# Nanobody edits against a DUF3168 domain-containing protein

The nanobody covers a stretch of strands and neighbouring loops on its target, a DUF3168 domain-containing protein. The strands display aliphatic and aromatic side chains alongside acidic ones, and the loops add both positive and negative charges.

Target sequence: MLLSEVREYLKTKIECPQWYIGKIDATKEQCIGIYSIRGPRNHIALGGLENTSYSTKAISILVHWGKNANIAEQKAQEVFNVLFGQDAVIGGKRVIDFKMITTEPIGVGTDKNNIYEYVIEVNIIHER

Starting nanobody (VHH): EVQLVESGGGLVQAGGSLRLSCVASGITYPLRRMAWYRQPPGNERDWVATILGERTDYADSVKGRFTVSRDNAKNTLYLQMNSLEPEDTATYYCWDLFLDIWGQGTLVTVSS

Predicted complex (target, then binder):
Amino acid sequence: MLLSEVREYLKTKIECPQWYIGKIDATKEQCIGIYSIRGPRNHIALGGLENTSYSTKAISILVHWGKNANIAEQKAQEVFNVLFGQDAVIGGKRVIDFKMITTEPIGVGTDKNNIYEYVIEVNIIHER
Amino acid sequence: EVQLVESGGGLVQAGGSLRLSCVASGITYPLRRMAWYRQPPGNERDWVATILGERTDYADSVKGRFTVSRDNAKNTLYLQMNSLEPEDTATYYCWDLFLDIWGQGTLVTVSS
Repeated sequence: MLLSEVREYLKTKIECPQWYIGKIDATKEQCIGIYSIRGPRNHIALGGLENTSYSTKAISILVHWGKNANIAEQKAQEVFNVLFGQDAVIGGKRVIDFKMITTEPIGVGTDKNNIYEYVIEVNIIHER
Repeated sequence: EVQLVESGGGLVQAGGSLRLSCVASGITYPLRRMAWYRQPPGNERDWVATILGERTDYADSVKGRFTVSRDNAKNTLYLQMNSLEPEDTATYYCWDLFLDIWGQGTLVTVSS
């Protein structure tokens, strides 16, 4: 499952002026970045589905959303809610479960431009 | 340019303690989502701990012995390592997910 396929799915549910993959442009007041969670000997849970019919895509979503704390939190919650407990087809593959790594949006403060940021992390368990 | 620099490694006897630091320079925001990894001699890098905002997670092998924390005013990530054992001997690296950058590492040697 590609990050671009996840982006296209999220675009159908969430209004956002600018989407990024693997980065953000911090000069934008409102944007969302989508990242693969990876590293050497990846620590991401294998999803508990260890057969060949399912795969897990672990992602981090960075919500970078303006100078009003309440608006930014509401936007982050909106992003969380379009995942948690929802049925979906992404990239033509059925999503079995959105297993939330973060049980709520995690506030990570503001950048130098006083833009509030939240992080949502999820394992997307999907058909191969 | 954003750089991560680890420090605080050294030689310590089993049962001892060390505190590692990862100083981030050139960052224009607080530390968001960072991790510690370690590379034992002759082996691959293994995940140790993650910090995301106030949330922390640890590998089973270090739970209860290691604590990750941060000081956003100093742009510094810490790893407090207690009850060190010879199997903790490794080069320790910090990693920033959103920038996909690694520090150069700091060597920890635990002698029996």

Residues are numbered sequentially along each chain, not by an antibody scheme. All structures and binding effects here are computed, not measured, and may be mistaken. Each step edits the nanobody that is the running best and is compared with it.

## Step 1: T28N, Y29W, F98N

Together, T28N and Y29W in CDR1 and F98N in CDR3 are predicted to impair binding severely. Beforehand, the binder's Thr28 grazes target Lys112, Tyr29 rests on target Asp111, and Phe98 covers target Tyr35, Ser60, Leu62 and Val119. The variant cannot be placed reliably. Putting a small polar amide on that largely hydrophobic patch is a plausible cause, but the edits are not separated.

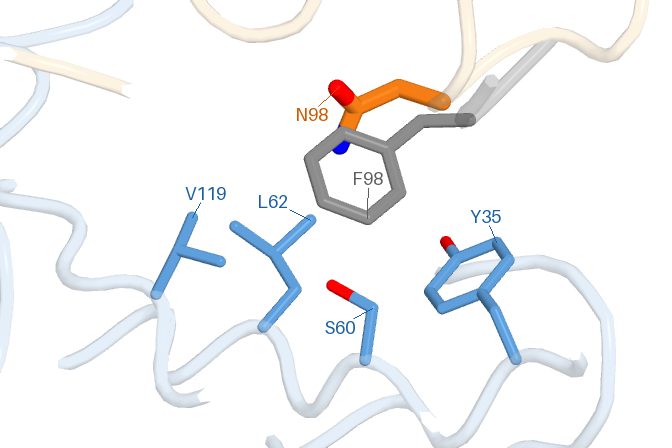
F98N laid onto the earlier pose near target Tyr35, Ser60, Leu62 and Val119, with the old side chain gray, the new one orange and target residues blue. Each close-up shows one of several predicted models, with close polar atoms joined by dashes; the discussion ignores those that don't recur across predictions.

## Step 2: Y29D, E54D, R55K

Y29D in CDR1, with E54D and R55K in CDR2, is predicted to improve binding. The binder's Asp29 keeps the contact with target Asp111, despite their like charges, and also reaches target Lys112, hydrogen bonding to its backbone. Lys55 lies against target Ile106, whereas Arg55 touched target Ile101 and bonded to its backbone. Position 54 makes no lasting contact with either side chain.

In the binder's framework, Trp47 gains contact with target Arg41, Asp46 loses its salt bridge to that residue, and Tyr37 and Arg45 leave target Pro40. The new backbone bond may help, though the gain belongs to the set. All three edits are carried forward.

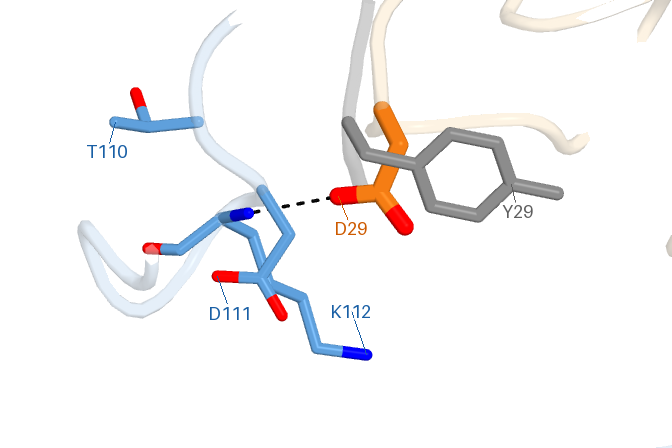
Y29D beside target Thr110, Asp111 and Lys112.

## Step 3: L52I

L52I in CDR2 is predicted to improve binding. Like the leucine, the binder's Ile52 sits against target Ile106, Val119 and Glu121, while Leu97 in CDR3 gains contact with target Ile37. The partners at position 52 are unchanged, so the inference is that a side chain branched nearer the backbone fits this mostly nonpolar spot more snugly. The edit joins the running best.

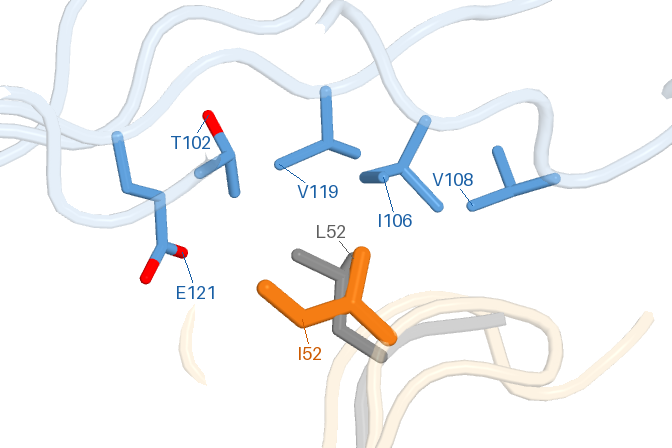
L52I among target Thr102, Ile106, Val108, Val119 and Glu121.

## Step 4: L97Q

Binding is predicted to be impaired by L97Q in CDR3. The binder's Leu97 nestles against target Tyr35 and Ile37, and Gln97 trades this for a hydrogen bond to the backbone of target Ser36. Neighbouring Phe98 picks up target Ser60. The polar bond apparently does not repay the lost hydrophobic contact, and leucine stays.

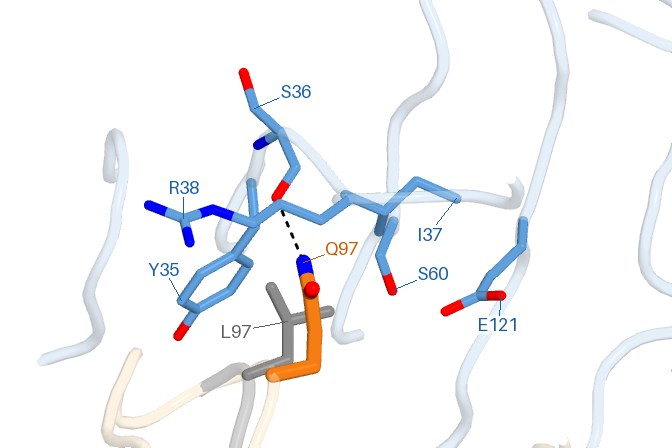
L97Q with target Tyr35, Ser36, Ile37 and Arg38.

## Step 5: R33N

R33N in CDR1 is predicted to impair binding greatly. The binder's Arg33 forms a salt bridge with target Glu121, and with asparagine no dependable pose emerges. The short, neutral amide probably lacks both the reach and the charge for that pairing. Arg33 is retained.

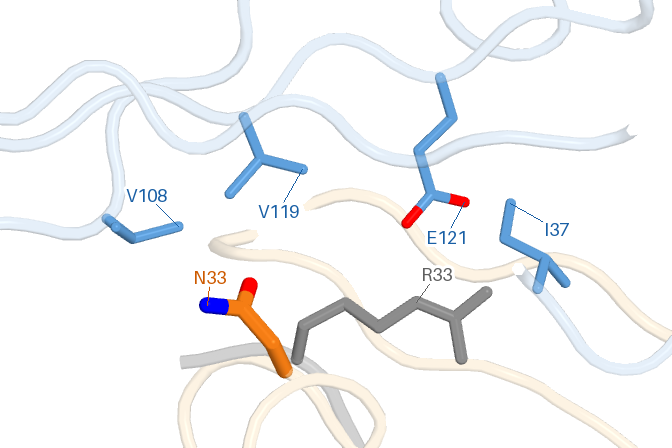
R33N laid onto the earlier pose, near target Ile37, Val119 and Glu121.

## Step 6: D29Y, R32L, I52T

A large impairment of binding is predicted for D29Y and R32L in CDR1 combined with I52T in CDR2. The nanobody adopts a different pose. Its residue 29 moves from target Asp111 and Lys112 to target Tyr35 and Ile37. Arg32 had touched target Leu62 and Val108 and formed a salt bridge with target Glu117; Leu32 instead takes over Ile52's place on target Ile106, Val119 and Glu121, and Thr52 has no stable partner. Losing several anchors at once may explain the rearrangement. None of the edits is kept.

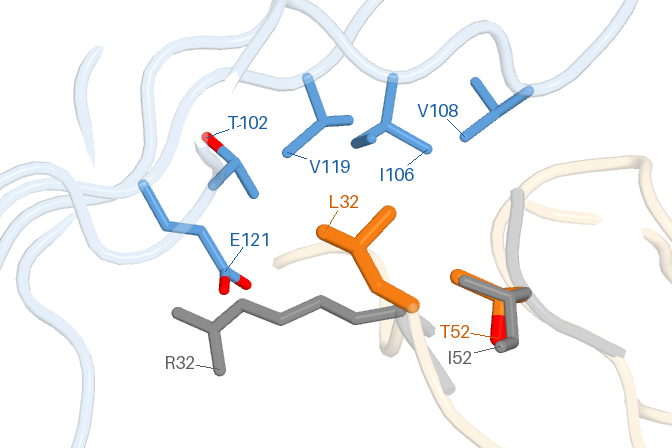
R32L and I52T near target Ile106, Val119 and Glu121, with the old binder laid onto the new pose.

## Step 7: D29N, G53Q, L97Y

D29N, G53Q and L97Y, one in each CDR, are predicted to impair binding sharply. The variant has no trustworthy pose. Asn29 removes the binder's charge beside target Asp111 and Lys112, Gln53 adds bulk where glycine skims target Ile106, Gly107 and Val108, and Tyr97 brings a larger ring to target Tyr35 and Ile37. Crowding is possible, but no single edit can be blamed, and the set is dropped.

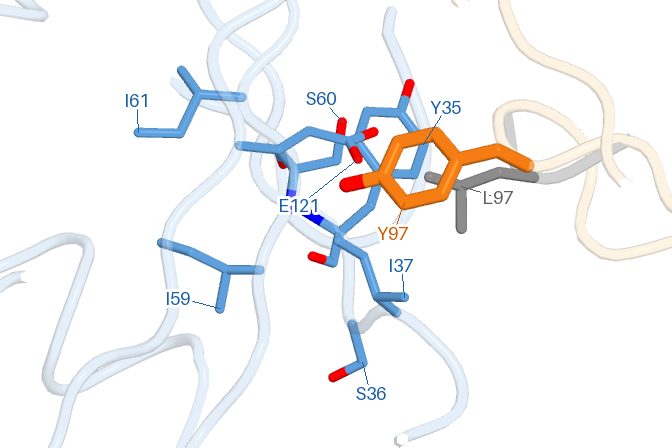
L97Y laid onto the earlier pose, near target Tyr35, Ser36 and Ile37.

## Step 8: R33H, L97D, F98I

With R33H in CDR1 and L97D and F98I in CDR3, binding is predicted to be heavily impaired. No convincing complex forms in the model. The edits remove the arginine that pairs with target Glu121, put a charge by target Tyr35 and Ile37, and take the aromatic ring off target Tyr35, Leu62 and Val119. Any of these could contribute. The running best is unchanged.

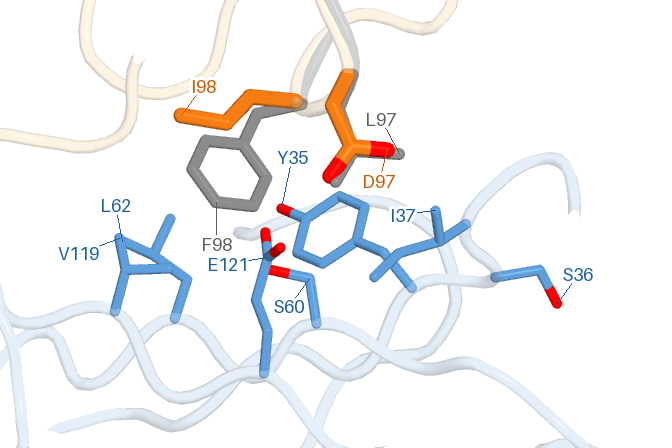
L97D and F98I laid onto the earlier pose, near target Tyr35, Ile37, Leu62 and Val119.

## Step 9: R33I

R33I is predicted to impair binding severely. Isoleucine at this CDR1 position cannot replace the salt bridge to target Glu121, and the binder's placement becomes uncertain. A hydrophobic side chain does not rescue what the polar asparagine lost, which points to a need for charge or length. Arginine remains.

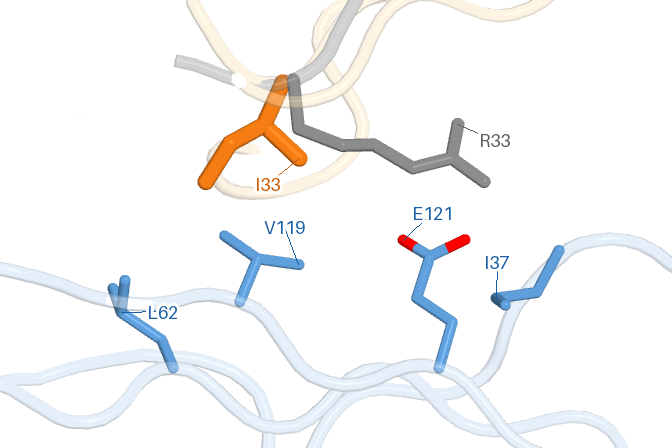
R33I laid onto the earlier pose, with target Ile37, Leu62, Val119 and Glu121.

## Step 10: W95Y

The CDR3 edit W95Y is predicted to impair binding by a wide margin. The binder's Trp95 leans on target Ile37 and Arg38, whereas the tyrosine variant finds no reliable pose. Aromatic character alone seems insufficient, perhaps because the broader indole is needed to span both side chains. Trp95 stays.

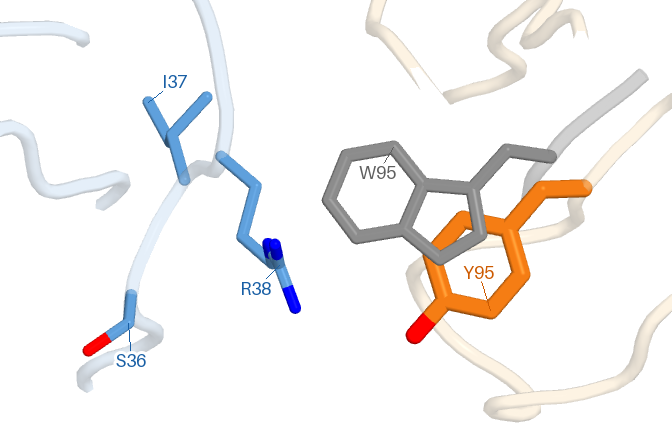
W95Y next to target Ser36, Ile37 and Arg38.

## Step 11: R33Y

For R33Y in CDR1, the prediction is strongly impaired binding. The binder's Tyr33 does reach target Glu121, touching it and forming a hydrogen bond, but the pose shifts and Leu97 loses target Tyr35. A neutral hydrogen bond from a rigid ring appears to be a poor substitute for the salt bridge, so the edit is discarded.

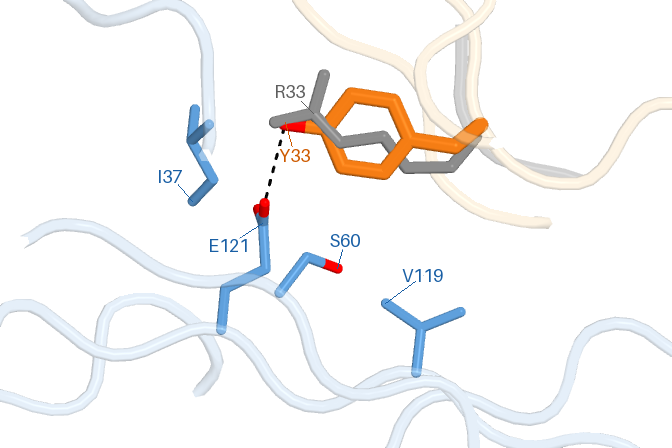
R33Y with target Ile37, Ser60, Val119 and Glu121.

## Step 12: I52M

I52M in CDR2 is predicted to impair binding greatly. The binder's Met52 keeps target Val119 and Glu121 but exchanges target Ile106 for Thr102. The pose moves, again pulling Leu97 off target Tyr35. Since all of leucine, isoleucine and methionine are hydrophobic, shape probably decides between them, with the long unbranched chain fitting poorly. Ile52 is retained.

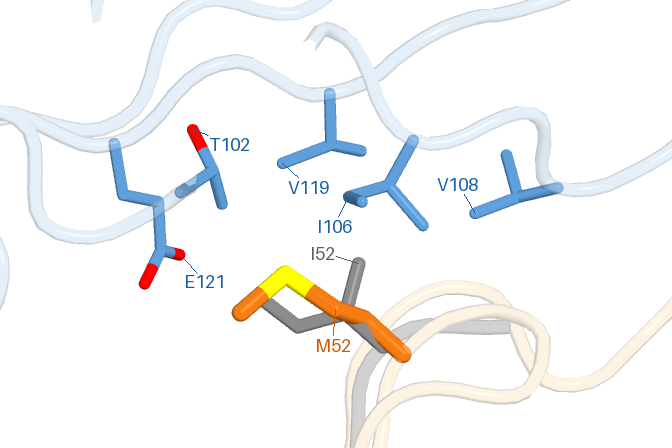
I52M among target Thr102, Ile106, Val119 and Glu121.

## Step 13: D29Y

On its own, D29Y is predicted to impair binding severely. It restores the starting CDR1 residue, removing the aspartate that bonds to the backbone of target Lys112, and the model no longer settles on a pose. The starting design accommodates tyrosine, so the dependence on Asp29 may reflect the edits made since. Asp29 stays, even with the like charge of target Asp111 nearby.

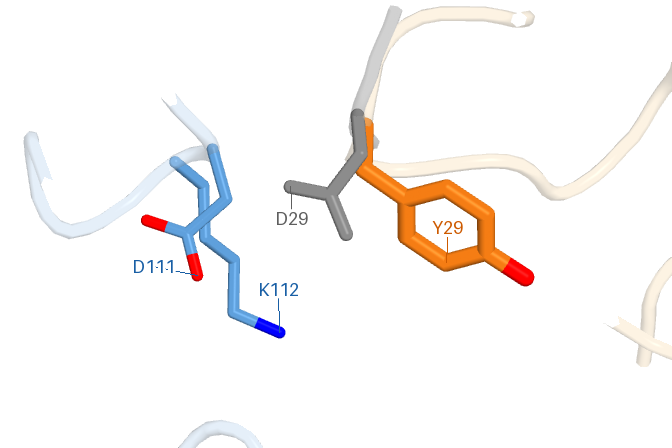
D29Y laid onto the earlier pose, beside target Asp111 and Lys112.

## Step 14: D29Y, G53F, F98D

Combining D29Y with G53F in CDR2 and F98D in CDR3 is predicted to impair binding drastically. No credible pose results. Besides removing Asp29, the edits place a large ring by target Ile106, Gly107 and Val108 and a carboxylate by target Tyr35, Leu62 and Val119. D29Y alone already causes a large predicted loss, so little can be learned about the other two. All are dropped.

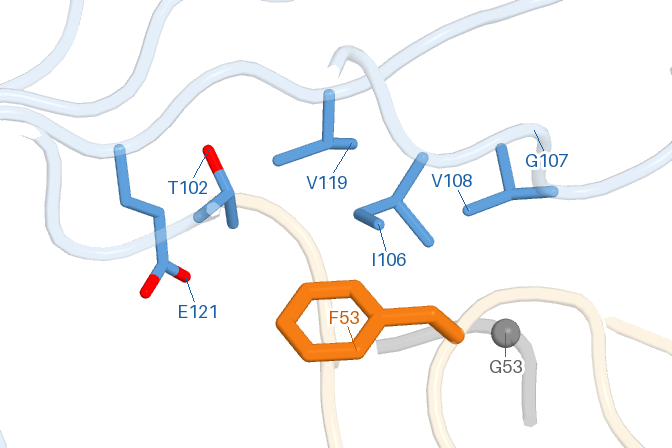
G53F near target Ile106, Gly107 and Val108.

## Step 15: R32H

R32H in CDR1 is predicted to impair binding. The binder's His32 still touches target Val108 and adds a hydrogen bond to its backbone, but it loses target Leu62, and the salt bridge to target Glu117 becomes a hydrogen bond. Histidine is mostly uncharged at neutral pH, which suggests that the extra bond cannot make up for a full positive charge. The edit is not kept.

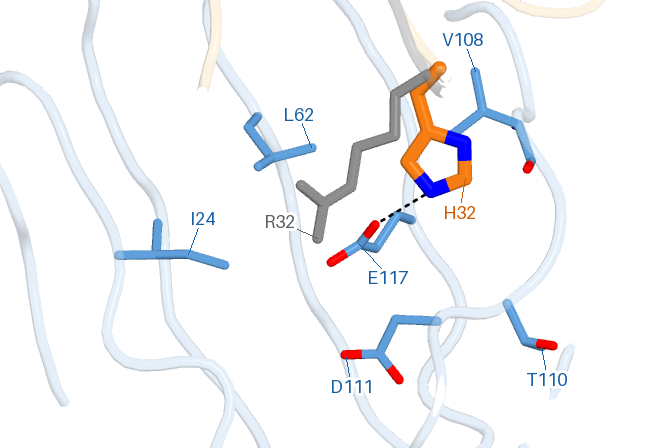
R32H with target Leu62, Val108 and Glu117.

## Step 16: R32K

Binding is predicted to improve with R32K. The binder's Lys32 preserves the salt bridge to target Glu117 and the contact with target Val108, while giving up target Leu62. Framework Tyr37 gains contact with target Arg38. Lysine may supply the charge in a slimmer form that lets the binder seat better, although the local contacts do not establish this. R32K is carried forward.

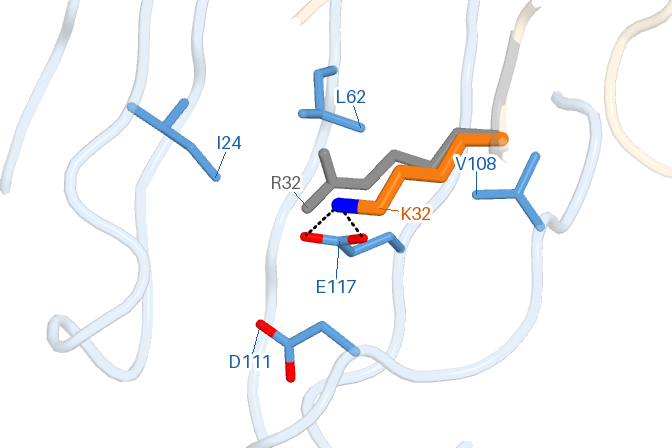
R32K with target Leu62, Val108, Asp111 and Glu117.

## Step 17: F98H

F98H in CDR3 is predicted to impair binding sharply. The binder's Phe98 lies across target Tyr35, Leu62 and Val119, and the histidine variant cannot be positioned with confidence. The smaller, more polar ring is presumably ill suited to this greasy patch. Phenylalanine stays.

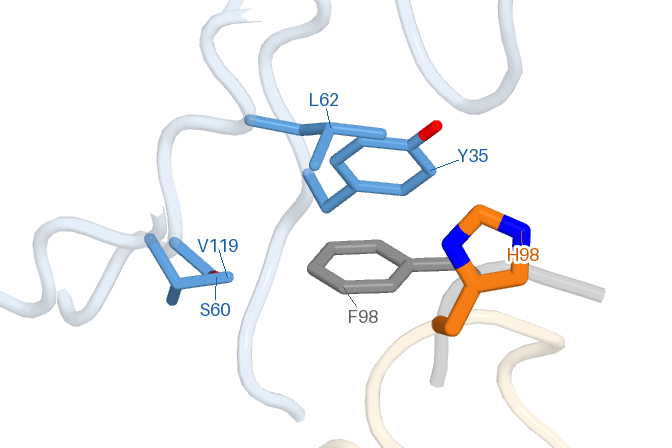
F98H by target Tyr35, Ser60, Leu62 and Val119.

## Step 18: P30Y, K32V, R33Y

The CDR1 edits P30Y, K32V and R33Y are together predicted to impair binding heavily. The variant lacks a dependable pose. It replaces a proline that only brushes target Thr110 and removes the salt bridges to target Glu117 and Glu121. R33Y was strongly unfavorable by itself earlier, so the shares of the other edits are unknown. The running best stands.

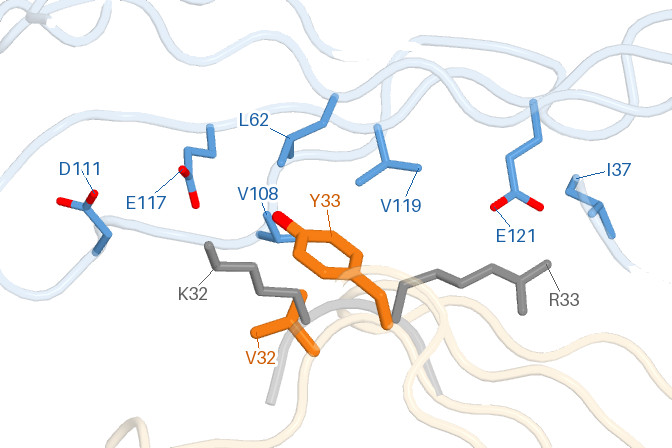
R33Y and K32V laid onto the earlier pose, near target Val108, Glu117 and Glu121.

## Step 19: D57K

D57K in CDR2 is predicted to impair binding greatly. The binder's Asp57 makes only glancing contact with target Arg41, and Lys57 holds no consistent contact. The pose shifts: Asp29 no longer sits close to target Asp111, and Tyr37 loses its contact and backbone hydrogen bond with target Arg38. Repulsion from target Arg41 is conceivable, but so light an original contact does not readily explain the size of the effect. Asp57 is retained.

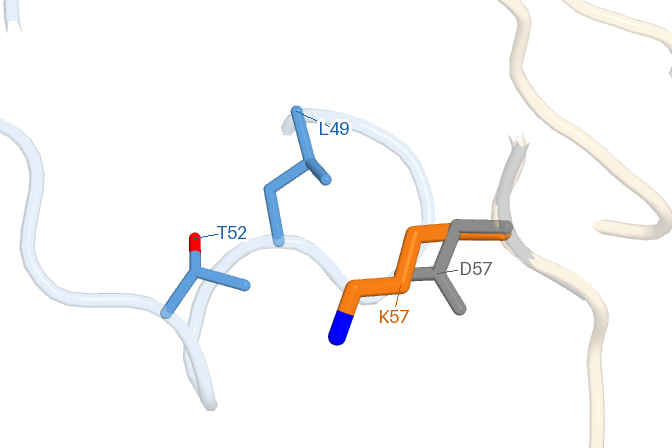
D57K with target Leu49 and Thr52, the old binder laid onto the new pose.

## The resulting design

The best design overall comes from step 16 and carries Y29D, R32K, L52I, E54D and R55K. It is predicted to bind far better than the starting nanobody, and its interface is modelled with confidence.

Final sequence: EVQLVESGGGLVQAGGSLRLSCVASGITDPLKRMAWYRQPPGNERDWVATIIGDKTDYADSVKGRFTVSRDNAKNTLYLQMNSLEPEDTATYYCWDLFLDIWGQGTLVTVSS

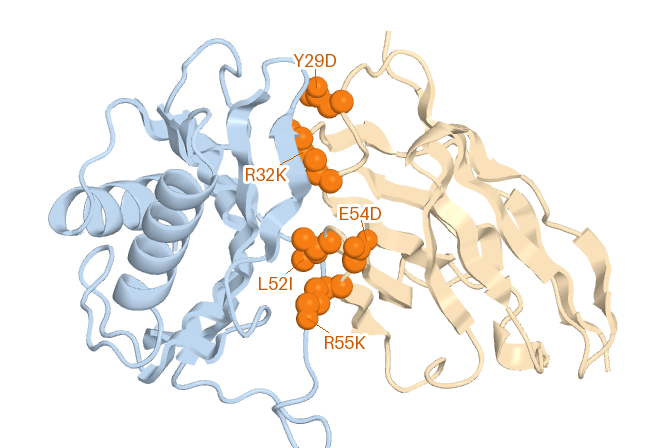
The whole final complex, with the target pale blue, the binder pale orange and the side chains that differ from the start as orange spheres.

## What this target wants from a binder

The predictions favor positive charges in CDR1 facing the target's strand glutamates: lysine at 32, ahead of arginine, for Glu117, and arginine at 33 for Glu121. They also favor the binder's Asp29, which bonds to the backbone of target Lys112.

The favored hydrophobic contacts are particular about shape. The binder's Ile52 suits target Ile106 and Val119, Trp95 suits target Ile37 and Arg38, Leu97 suits target Tyr35 and Ile37, and Phe98 suits target Tyr35, Leu62 and Val119. The binder's Tyr37 and Asp100 also hold target Arg38, and Lys55 meets target Ile106, though none of these is tested alone.

The predictions argue against trading either CDR1 salt bridge for hydrogen bonds, making binder positions 97 or 98 polar, or introducing tyrosine at 29 or 95, methionine at 52 or lysine at 57.